Nanobody design against Psychrosphaera thioredoxin

Target, thioredoxin from Psychrosphaera: MKNKTLIALLLSIMATGCNAKSSEFYVGEITGPTILKEFKSFAKHKDDISYSTADLAPLRAVATPVEVKVFFGEWCHDSVREVPRLISLFEQVNNQNIKPTFYALDTAKSDPKDEAIKHSIRKTPTVIVYKDGTELGRFLEFPKTDWANDIAQLIKSAGD

Starting binder, a nanobody (VHH): QVQLVESGGGSVQAGGSLRLSCAASGTTSSIYAMGWFRQAPGKEREGVAALLTDGGTTYYADSVKGRFTVSLDNAKNTVYLQMNSLKPEDTALYYCAANSLTFVFYPDPNAYDYWGQGTQVTVSA

The predicted pose of the binder on its target:
């Protein structure tokens, strides 16, 4: 038993992508506040971006259900940078019609419940925006310009 | 470089059906999403339907849900739009589009970097 576990750990270290380390990483559903509390490398990026009132206003005015699913890796440098910026955005928007969710993946960009496969996740972070249950679009690794304007533009381009 | 060629447009009476095809050629392995847009005279180009080329996700505009179906044949690098229960307001020039960018906004034409020349669909009352 111990020898098989040791061999698997060695192979895991040699095969990891995105510069992941050998430590065990979180996998599954997790909240924004918990990410910032438990993942210290994420927390330092929370205040990287200052969102103006003009940038926040379109998202604050959203009157229909919008879901934003964020698939990320605790081990992924792009996730460490971008996920805290998303958490900060949604805290400042503070609109109950917009429901962000966060889902952590293992170093193979997979999970035991196959949520990554079900959502066609190829890169981390992946940010998927839904309106009334319909996927409107997604971002791979980073925003086009910034999260506030890009998410607002995506919701607007789908019409009302 | 990607080239997109649409076909299957034409004239039909309301309630009829048409099937549009879009054949992609060139460096098609770089394509992440494909979709259909339409532009009626005097209106802006609007998204109709789209899909991810590696499966899983489809998008439909509210005006076409339940009537239109988008599909992909990966072996032929061809995306299809099956249009059923056609209405006069579906009359437009229909464009195929493809996206190799790091973001996909299914209804936003600015999120697509390759375009076909379009095929006309005309639905008479």
């Amino acid at each position: 038993m111990k020898n098989k576990t040791l061999i698997a750990l060695l192979l895991s270290i040699m095969a990891t992508g995105c510069n992941a380390k050998s430590s065990e990483f979180y996998v599954g559903e997790i909240t924004g506040p918990t990410i910032l509390k438990e993942f210290k490398s994420f927390a330092k990026h929370k205040d990287d971006i200052s969102y103006s009132t003009a940038d926040l206003a379109p998202l604050r005015a959203v009157a229909t259900p919008v879901e934003v699913k964020v698939f990320f890796g605790e081990w992924c440098h792009d996730s460490v940078r971008e996920v805290p910026r998303l958490i900060s955005l949604f805290e400042q928007v503070n609109n109950q019609n917009i429901k962000p969710t966060f889902y952590a993946l293992d170093t193979a960009k997979s999970d035991p419940k196959d949520e990554a496969i079900k959502h066609s996740i190829r890169k981390t972070p992946t940010v998927i925006v839904y309106k009334d249950g319909t996927e409107l679009g997604r971002f791979l690794e980073f925003p086009k310009t910034d999260w506030a304007n890009d998410i607002a533009q995506l919701i607007k381009s789908a019409g009302d | 470089q990607v080239q997109l060629v649409e076909s299957g447009g034409g004239s039909v009476q309301a309630g009829g059906s048409l099937r549009l095809s879009c054949a992609a050629s060139g460096t098609t392995s770089s394509i992440y999403a494909m979709g259909w847009f339409r532009q009626a005279p005097g209106k802006e180009r609007e998204g109709v339907a789209a899909l991810l080329t590696d499966g899983g996700t489809t998008y439909y505009a509210d005006s076409v849900k339940g009537r239109f179906t988008v599909s992909l044949d990966n072996a032929k690098n061809t995306v299809y739009l099956q249009m059923n229960s056609l209405k006069p307001e579906d009359t437009a020039l229909y464009y195929c589009a493809a996206n190799s960018l790091t973001f996909v906004f299914y209804p936003d034409p600015n999120a697509y970097d390759y375009w076909g020349q379009g095929t006309q669909v005309t639905v008479s009352a």

The site comprised the target's strand from Thr134 to Leu140, nearby loops bearing Ser120, Arg122, Lys123, Phe142 and Lys144, and a helix bearing Gln153, Leu154 and Ser157. The binder's CDR3 lay along the strand, with CDR1 and CDR2 alongside. All structures and binding outcomes here were computed, not measured. Numbering is sequential along each chain, not by an antibody scheme. Mutations are the binder's, and "the parent" means the best design up to that step.

Step 1. The predicted outcome of G55R and F105Y was a large loss of binding. In the parent, Gly55 of CDR2 had no stable contact, while Phe105 of CDR3 rested against the target's Phe139 and Leu154. A hydroxyl may be costly on that nonpolar patch, but the variant could not be placed reliably, and the new arginine could also have been responsible.

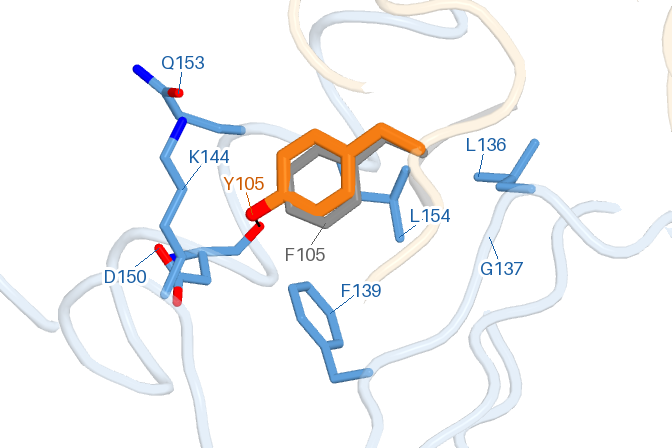
F105Y near target Phe139 and Leu154, with the old side chain gray, the new one orange and target residues blue. In every panel, a dashed line is a polar contact in that particular model; only those that persist from model to model count as bonds in the text.

Step 2. With Y106S and D108L, the complex was expected to form far less readily. Tyr106 of CDR3 had covered the target's Glu135, Leu136 and Gly137, hydrogen bonding to Glu135 and, backbone to backbone, to Leu136. Asp108 had leaned on the target's Ser157. Serine is probably too short to replace the ring, although no dependable model emerged to show this.

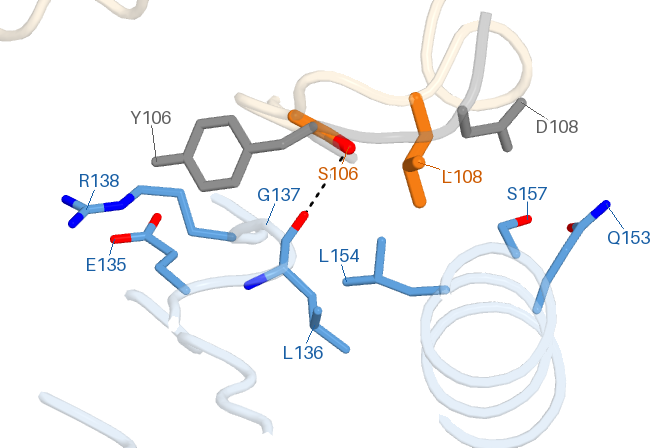
Y106S and D108L beside target Glu135, Leu136, Gly137 and Ser157.

Step 3. Y32F and D108I were assessed together, and the computed verdict was a large loss. Tyr32 of CDR1 had lain against the target's Arg122 and Leu140. The pair removed a hydroxyl there and a charge beside the target's Ser157. The variant's position was uncertain, and the parent's contacts offered no clear explanation.

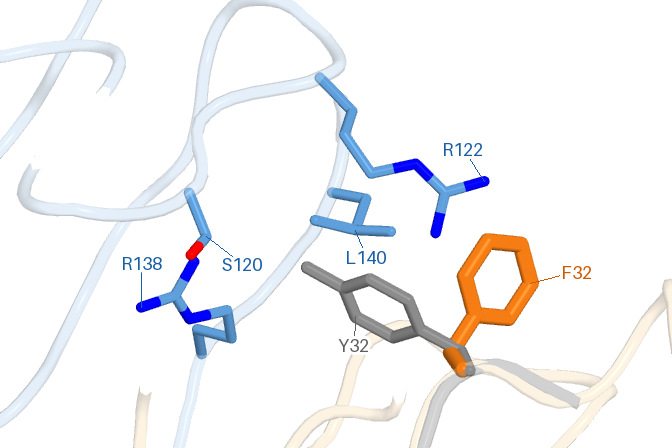
Y32F, laid onto the parent's pose, near target Arg122 and Leu140.

Step 4. Once T102Y and Y106M were introduced, the nanobody became a much weaker binder in the prediction. Thr102 of CDR3 had paired its backbone with the target's Leu140 and touched Phe142. A bulky ring might crowd that pairing, while methionine lacks the ring and hydroxyl of Tyr106. With no trustworthy complex, either explanation remained possible.

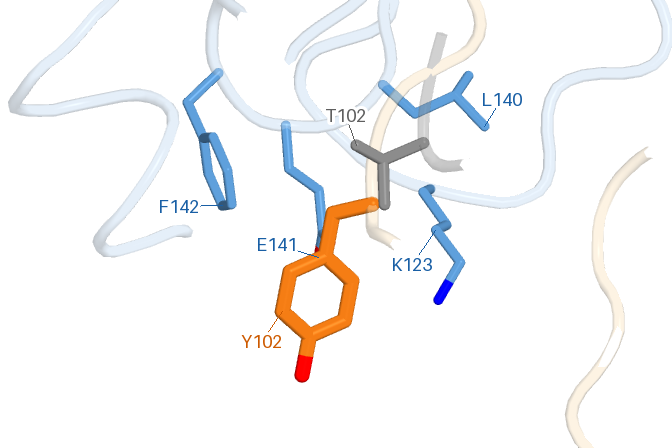
T102Y among target Lys123, Leu140, Glu141 and Phe142.

Step 5. Y59D with Y106W was annotated as probably a far worse binder. Tyr59 of CDR2 had rested on the target's Thr134, so aspartate meant less packing surface and a negative charge near the target's Glu135. Tryptophan kept position 106 aromatic but changed its shape and dropped the hydroxyl. No convincing binding arrangement was found.

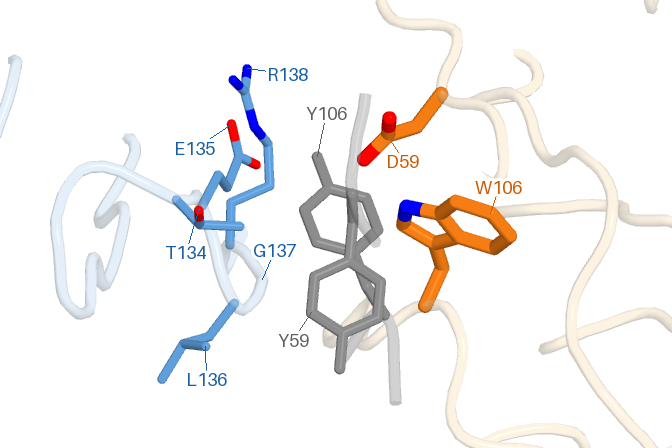
Y106W and Y59D along the target strand from Thr134 to Arg138.

Step 6. Carrying L52Y, T53G and V104I, the binder was predicted to bind far better than the parent. In CDR2, Tyr52 kept leucine's contact with the target's Arg138 and also reached Ser120. In CDR3, Ile104 kept valine's backbone hydrogen bond to Arg138 and added packing against that residue and Leu140. Position 53 had no lasting contact before or after. The binder's Thr102 also settled against the target's Leu140, while its Thr57 lost a hydrogen bond to the target's Glu135. The larger side chains plausibly filled space around Arg138, whose long aliphatic stem suits nonpolar partners, but no mutation was isolated. All three were carried forward.

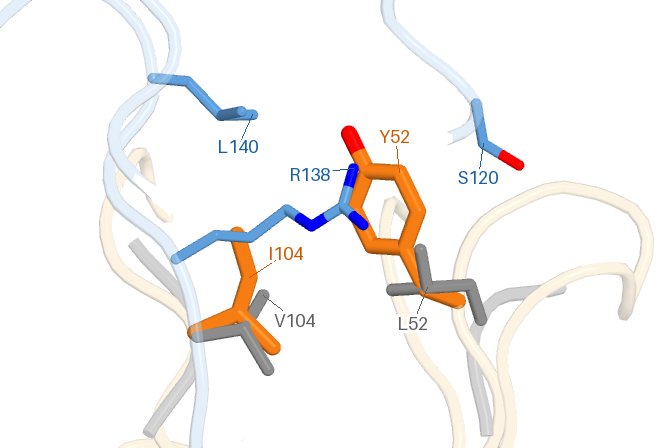
V104I and L52Y around target Ser120, Arg138 and Leu140.

Step 7. For Y59V and F105L, the computed outcome was a steep drop in binding. Both swapped rings for smaller aliphatic groups, one at the target's Thr134 and the other at Phe139 and Leu154. Lost packing surface was a reasonable guess, though the variant had no reliable placement.

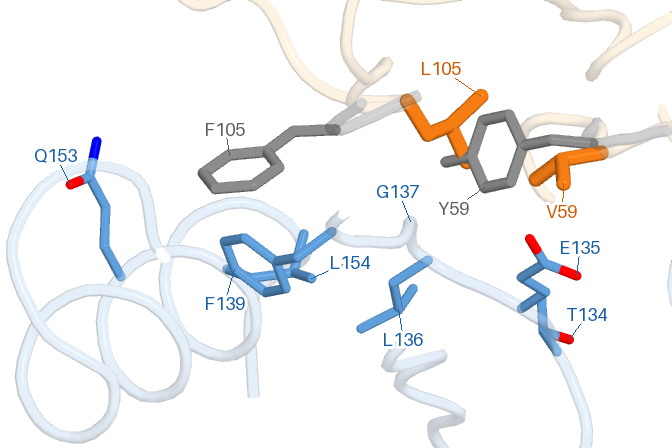
F105L and Y59V, laid onto the parent's pose, near target Thr134, Phe139 and Leu154.

Step 8. If the binder took on G56S and T102D, its complex was predicted to form less readily. Gly56 of CDR2 had only grazed the target's Ser120, and serine hydrogen bonded to it. Asp102 kept the backbone bond to the target's Leu140, traded packing on that residue for Phe142, and formed a salt bridge with Lys123, which also gained a hydrogen bond from the binder's Tyr32. However, Asp102 sat close to the target's Glu141. Repulsion and the cost of stripping water from a carboxylate may have outweighed the new bonds, or the loop may have needed the flexibility of Gly56.

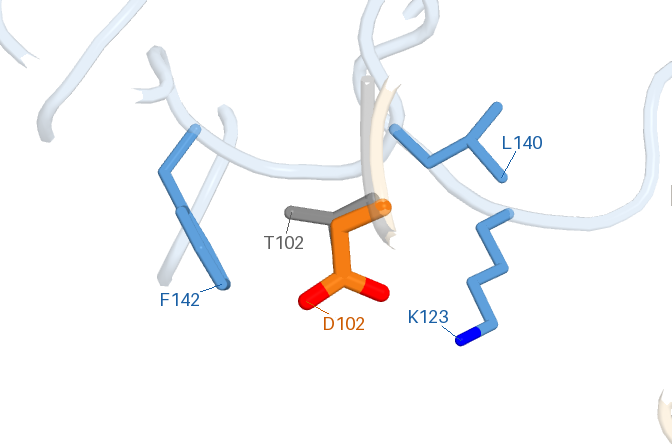
T102D among target Lys123, Leu140 and Phe142.

Step 9. The modelled verdict on Y32F and D108G was a large loss. In this parent, Tyr32 lay against the target's Lys123 and Leu140, and Asp108 merely brushed Ser157. The variant did not settle into a credible complex. As in step 3, both positions had changed, so the tyrosine hydroxyl and the aspartate remained equally suspect.

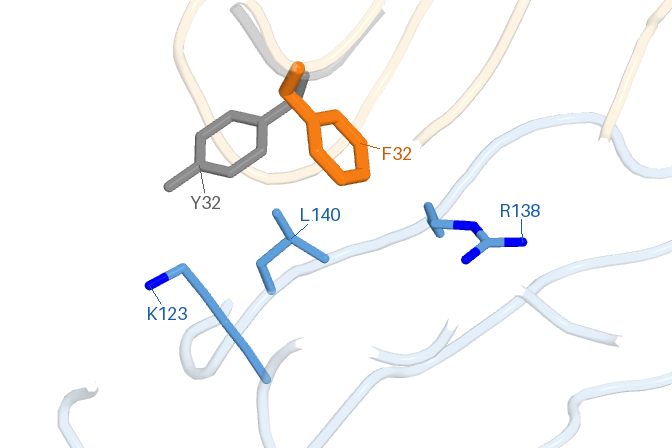
Y32F, laid onto the parent's pose, near target Lys123, Arg138 and Leu140.

Step 10. With F103L and Y106E in place, the nanobody was expected to be a much weaker binder. Phe103 of CDR3 had rested on the target's Phe139 and Lys144, and leucine offered them less surface. Glutamate put a negative charge where Tyr106 had bonded to the target's acidic Glu135. Both could have hurt, but the model was too uncertain to tell.

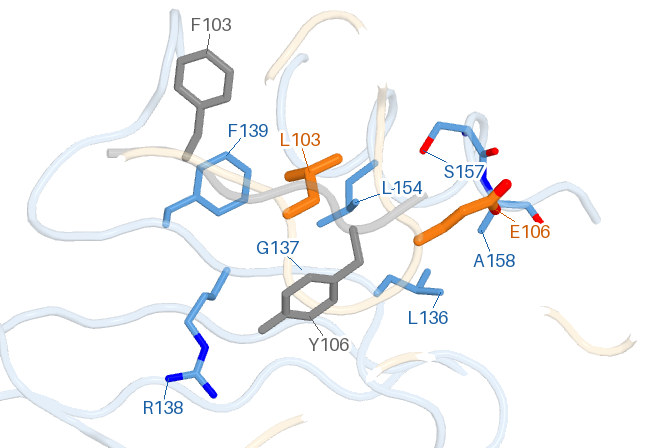
F103L and Y106E, laid onto the parent's pose, near target Leu136, Gly137, Arg138 and Phe139.

Step 11. T102S with P107G was marked as probably a better binder. Ser102 preserved the backbone bond to the target's Leu140, and its packing shifted from that residue to Phe142. Pro107 had only skimmed the target's Leu136 and Ser157, Gly107 made no persistent contact, and the binder's Tyr59 came off the target's Thr134. The contacts did not explain the gain; perhaps the smaller residues let CDR3 lie more comfortably. Both mutations joined the parent.

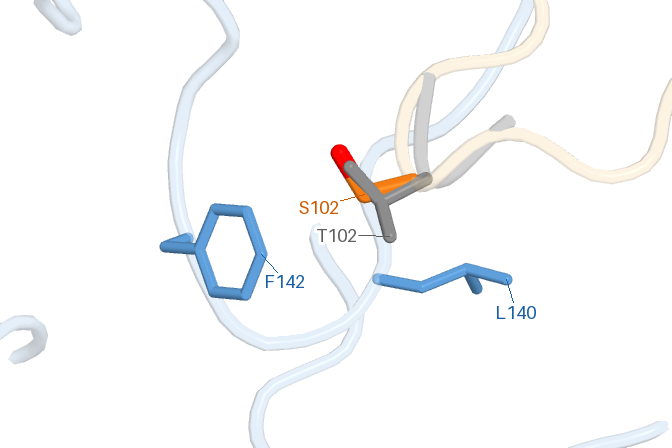
T102S beside target Leu140 and Phe142.

Step 12. Bearing Y52R and Y106W, the binder was computed to bind far worse than the parent. Tyr52 had lain against the target's Ser120 and Arg138, so arginine risked putting two positive charges together. Tryptophan again displaced Tyr106 from the target's strand. No reliable structure was available to separate the effects.

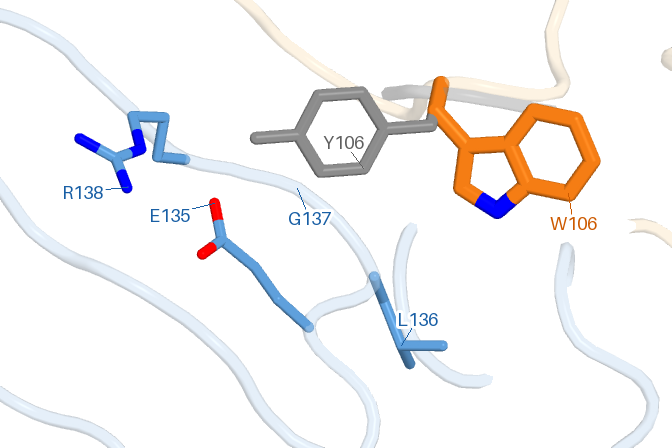
Y106W, laid onto the parent's pose, along target Glu135 to Arg138.

Step 13. The predicted outcome of T57V and F103W was a gain in binding. Thr57 of CDR2 had pressed on the target's Glu135, whereas valine only lightly touched His119, Ser120, Glu135 and Arg138. Trp103 kept phenylalanine's partners, the target's Phe139 and Lys144, and the binder's Tyr59 returned to the target's Thr134. A broader ring should suit an aromatic neighbour and a lysine side chain, though the credit could not be assigned to it alone. Both mutations were kept.

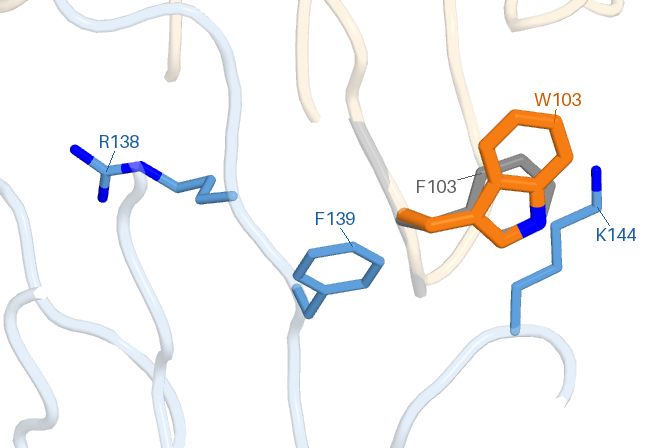
F103W next to target Arg138, Phe139 and Lys144.

Step 14. After S102D and W103R, the complex was expected to form much less readily. Asp102 held the backbone bond to the target's Leu140 but lost serine's contact with Phe142. Arg103 still lay on the target's Phe139 and Lys144 and added a hydrogen bond to Gln153, yet brought its positive charge close to Lys144. That repulsion probably contributed, and aspartate at 102 had also featured in the predicted loss of step 8.

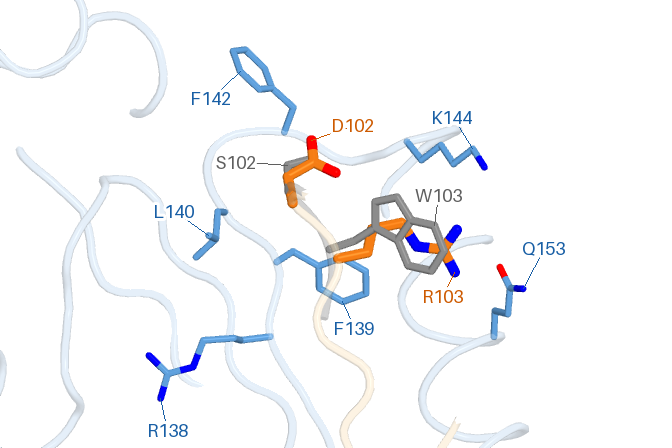
W103R and S102D near target Phe139, Leu140, Phe142, Lys144 and Gln153.

Step 15. S102T, F105Y and Y106W were evaluated together, with a computed verdict of a large loss. Thr102 kept the backbone bond to the target's Leu140 but not the Phe142 contact. Tyr105 left the target's Phe139 and Gln153 for Leu136, retaining Leu154. Trp106 lost both of tyrosine's hydrogen bonds and only grazed the target's Leu136. The binder's Ile104 came off the target's Leu140, while its Tyr59 moved from Thr134 to hydrogen bond with Glu135. The larger rings seemed to have unseated part of CDR3.

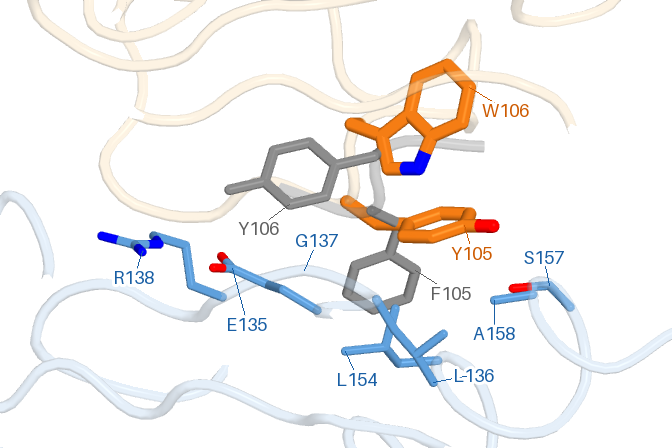
F105Y and Y106W near target Glu135, Leu136, Gly137 and Leu154.

Step 16. Once Y59H and Y106K were introduced, the nanobody became a far weaker predicted binder. His59 lost tyrosine's contact with the target's Thr134. Lys106 kept only the backbone bond to the target's Leu136 and formed no salt bridge with Glu135. The binder's Tyr52 gained hydrogen bonds to the target's Glu135 and Arg138, and its Asp54 reached Ser120. However, Ile104 lost its packing on the target's Arg138 and Leu140, and Phe105 left Gln153. The new polar contacts apparently could not make up for the lost packing.

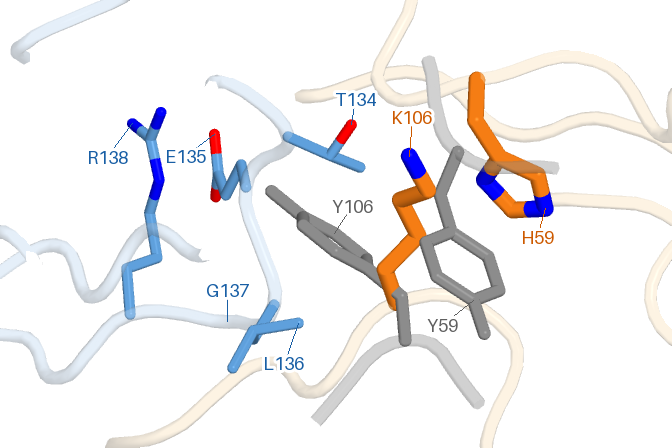
Y106K and Y59H along the target strand from Thr134 to Arg138.

The best design came from step 13 and carried L52Y, T53G, T57V, T102S, F103W, V104I and P107G. It was predicted to bind far better than the start, with a confidently modelled interface.

Final sequence: QVQLVESGGGSVQAGGSLRLSCAASGTTSSIYAMGWFRQAPGKEREGVAALYGDGGVTYYADSVKGRFTVSLDNAKNTVYLQMNSLKPEDTALYYCAANSLSWIFYGDPNAYDYWGQGTQVTVSA

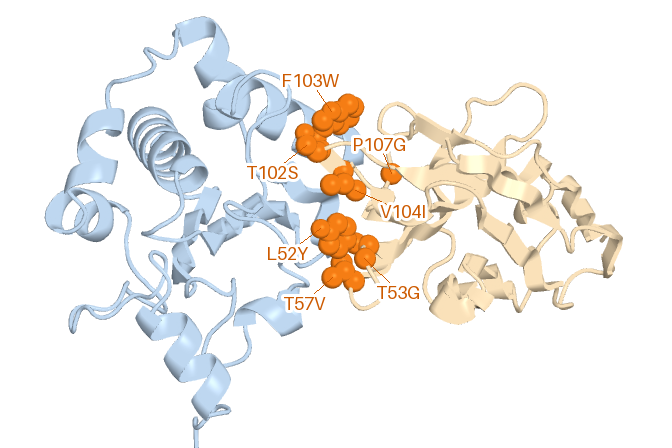
The whole final complex, with the target pale blue, the binder pale orange and side chains that differ from the start as orange spheres.

The predictions favored a CDR3 that paired with the target's strand, with binder positions 102, 104 and 106 making backbone bonds to Leu140, Arg138 and Leu136. On that scaffold they favored a small neutral residue at 102, tryptophan at 103 against the target's Phe139 and Lys144, isoleucine at 104, and phenylalanine at 105 against Phe139 and Leu154. Tyrosine at 106, bonded to the target's Glu135, was the most consistent preference, since every variant replacing it fared far worse. Binder tyrosines at 32, 52 and 59 supported the interface at the target's Lys123 and Leu140, Ser120 and Arg138, and Thr134, respectively.

The predictions disfavored aspartate or a bulky ring at 102, arginine near the target's Arg138 or Lys144, and tyrosine or leucine at 105. Variants that replaced the binder's Asp108 also did badly, despite its small contact. Mutations always came in groups, so each preference is an inference, but well-fitted packing was generally a better guide than added polar bonds.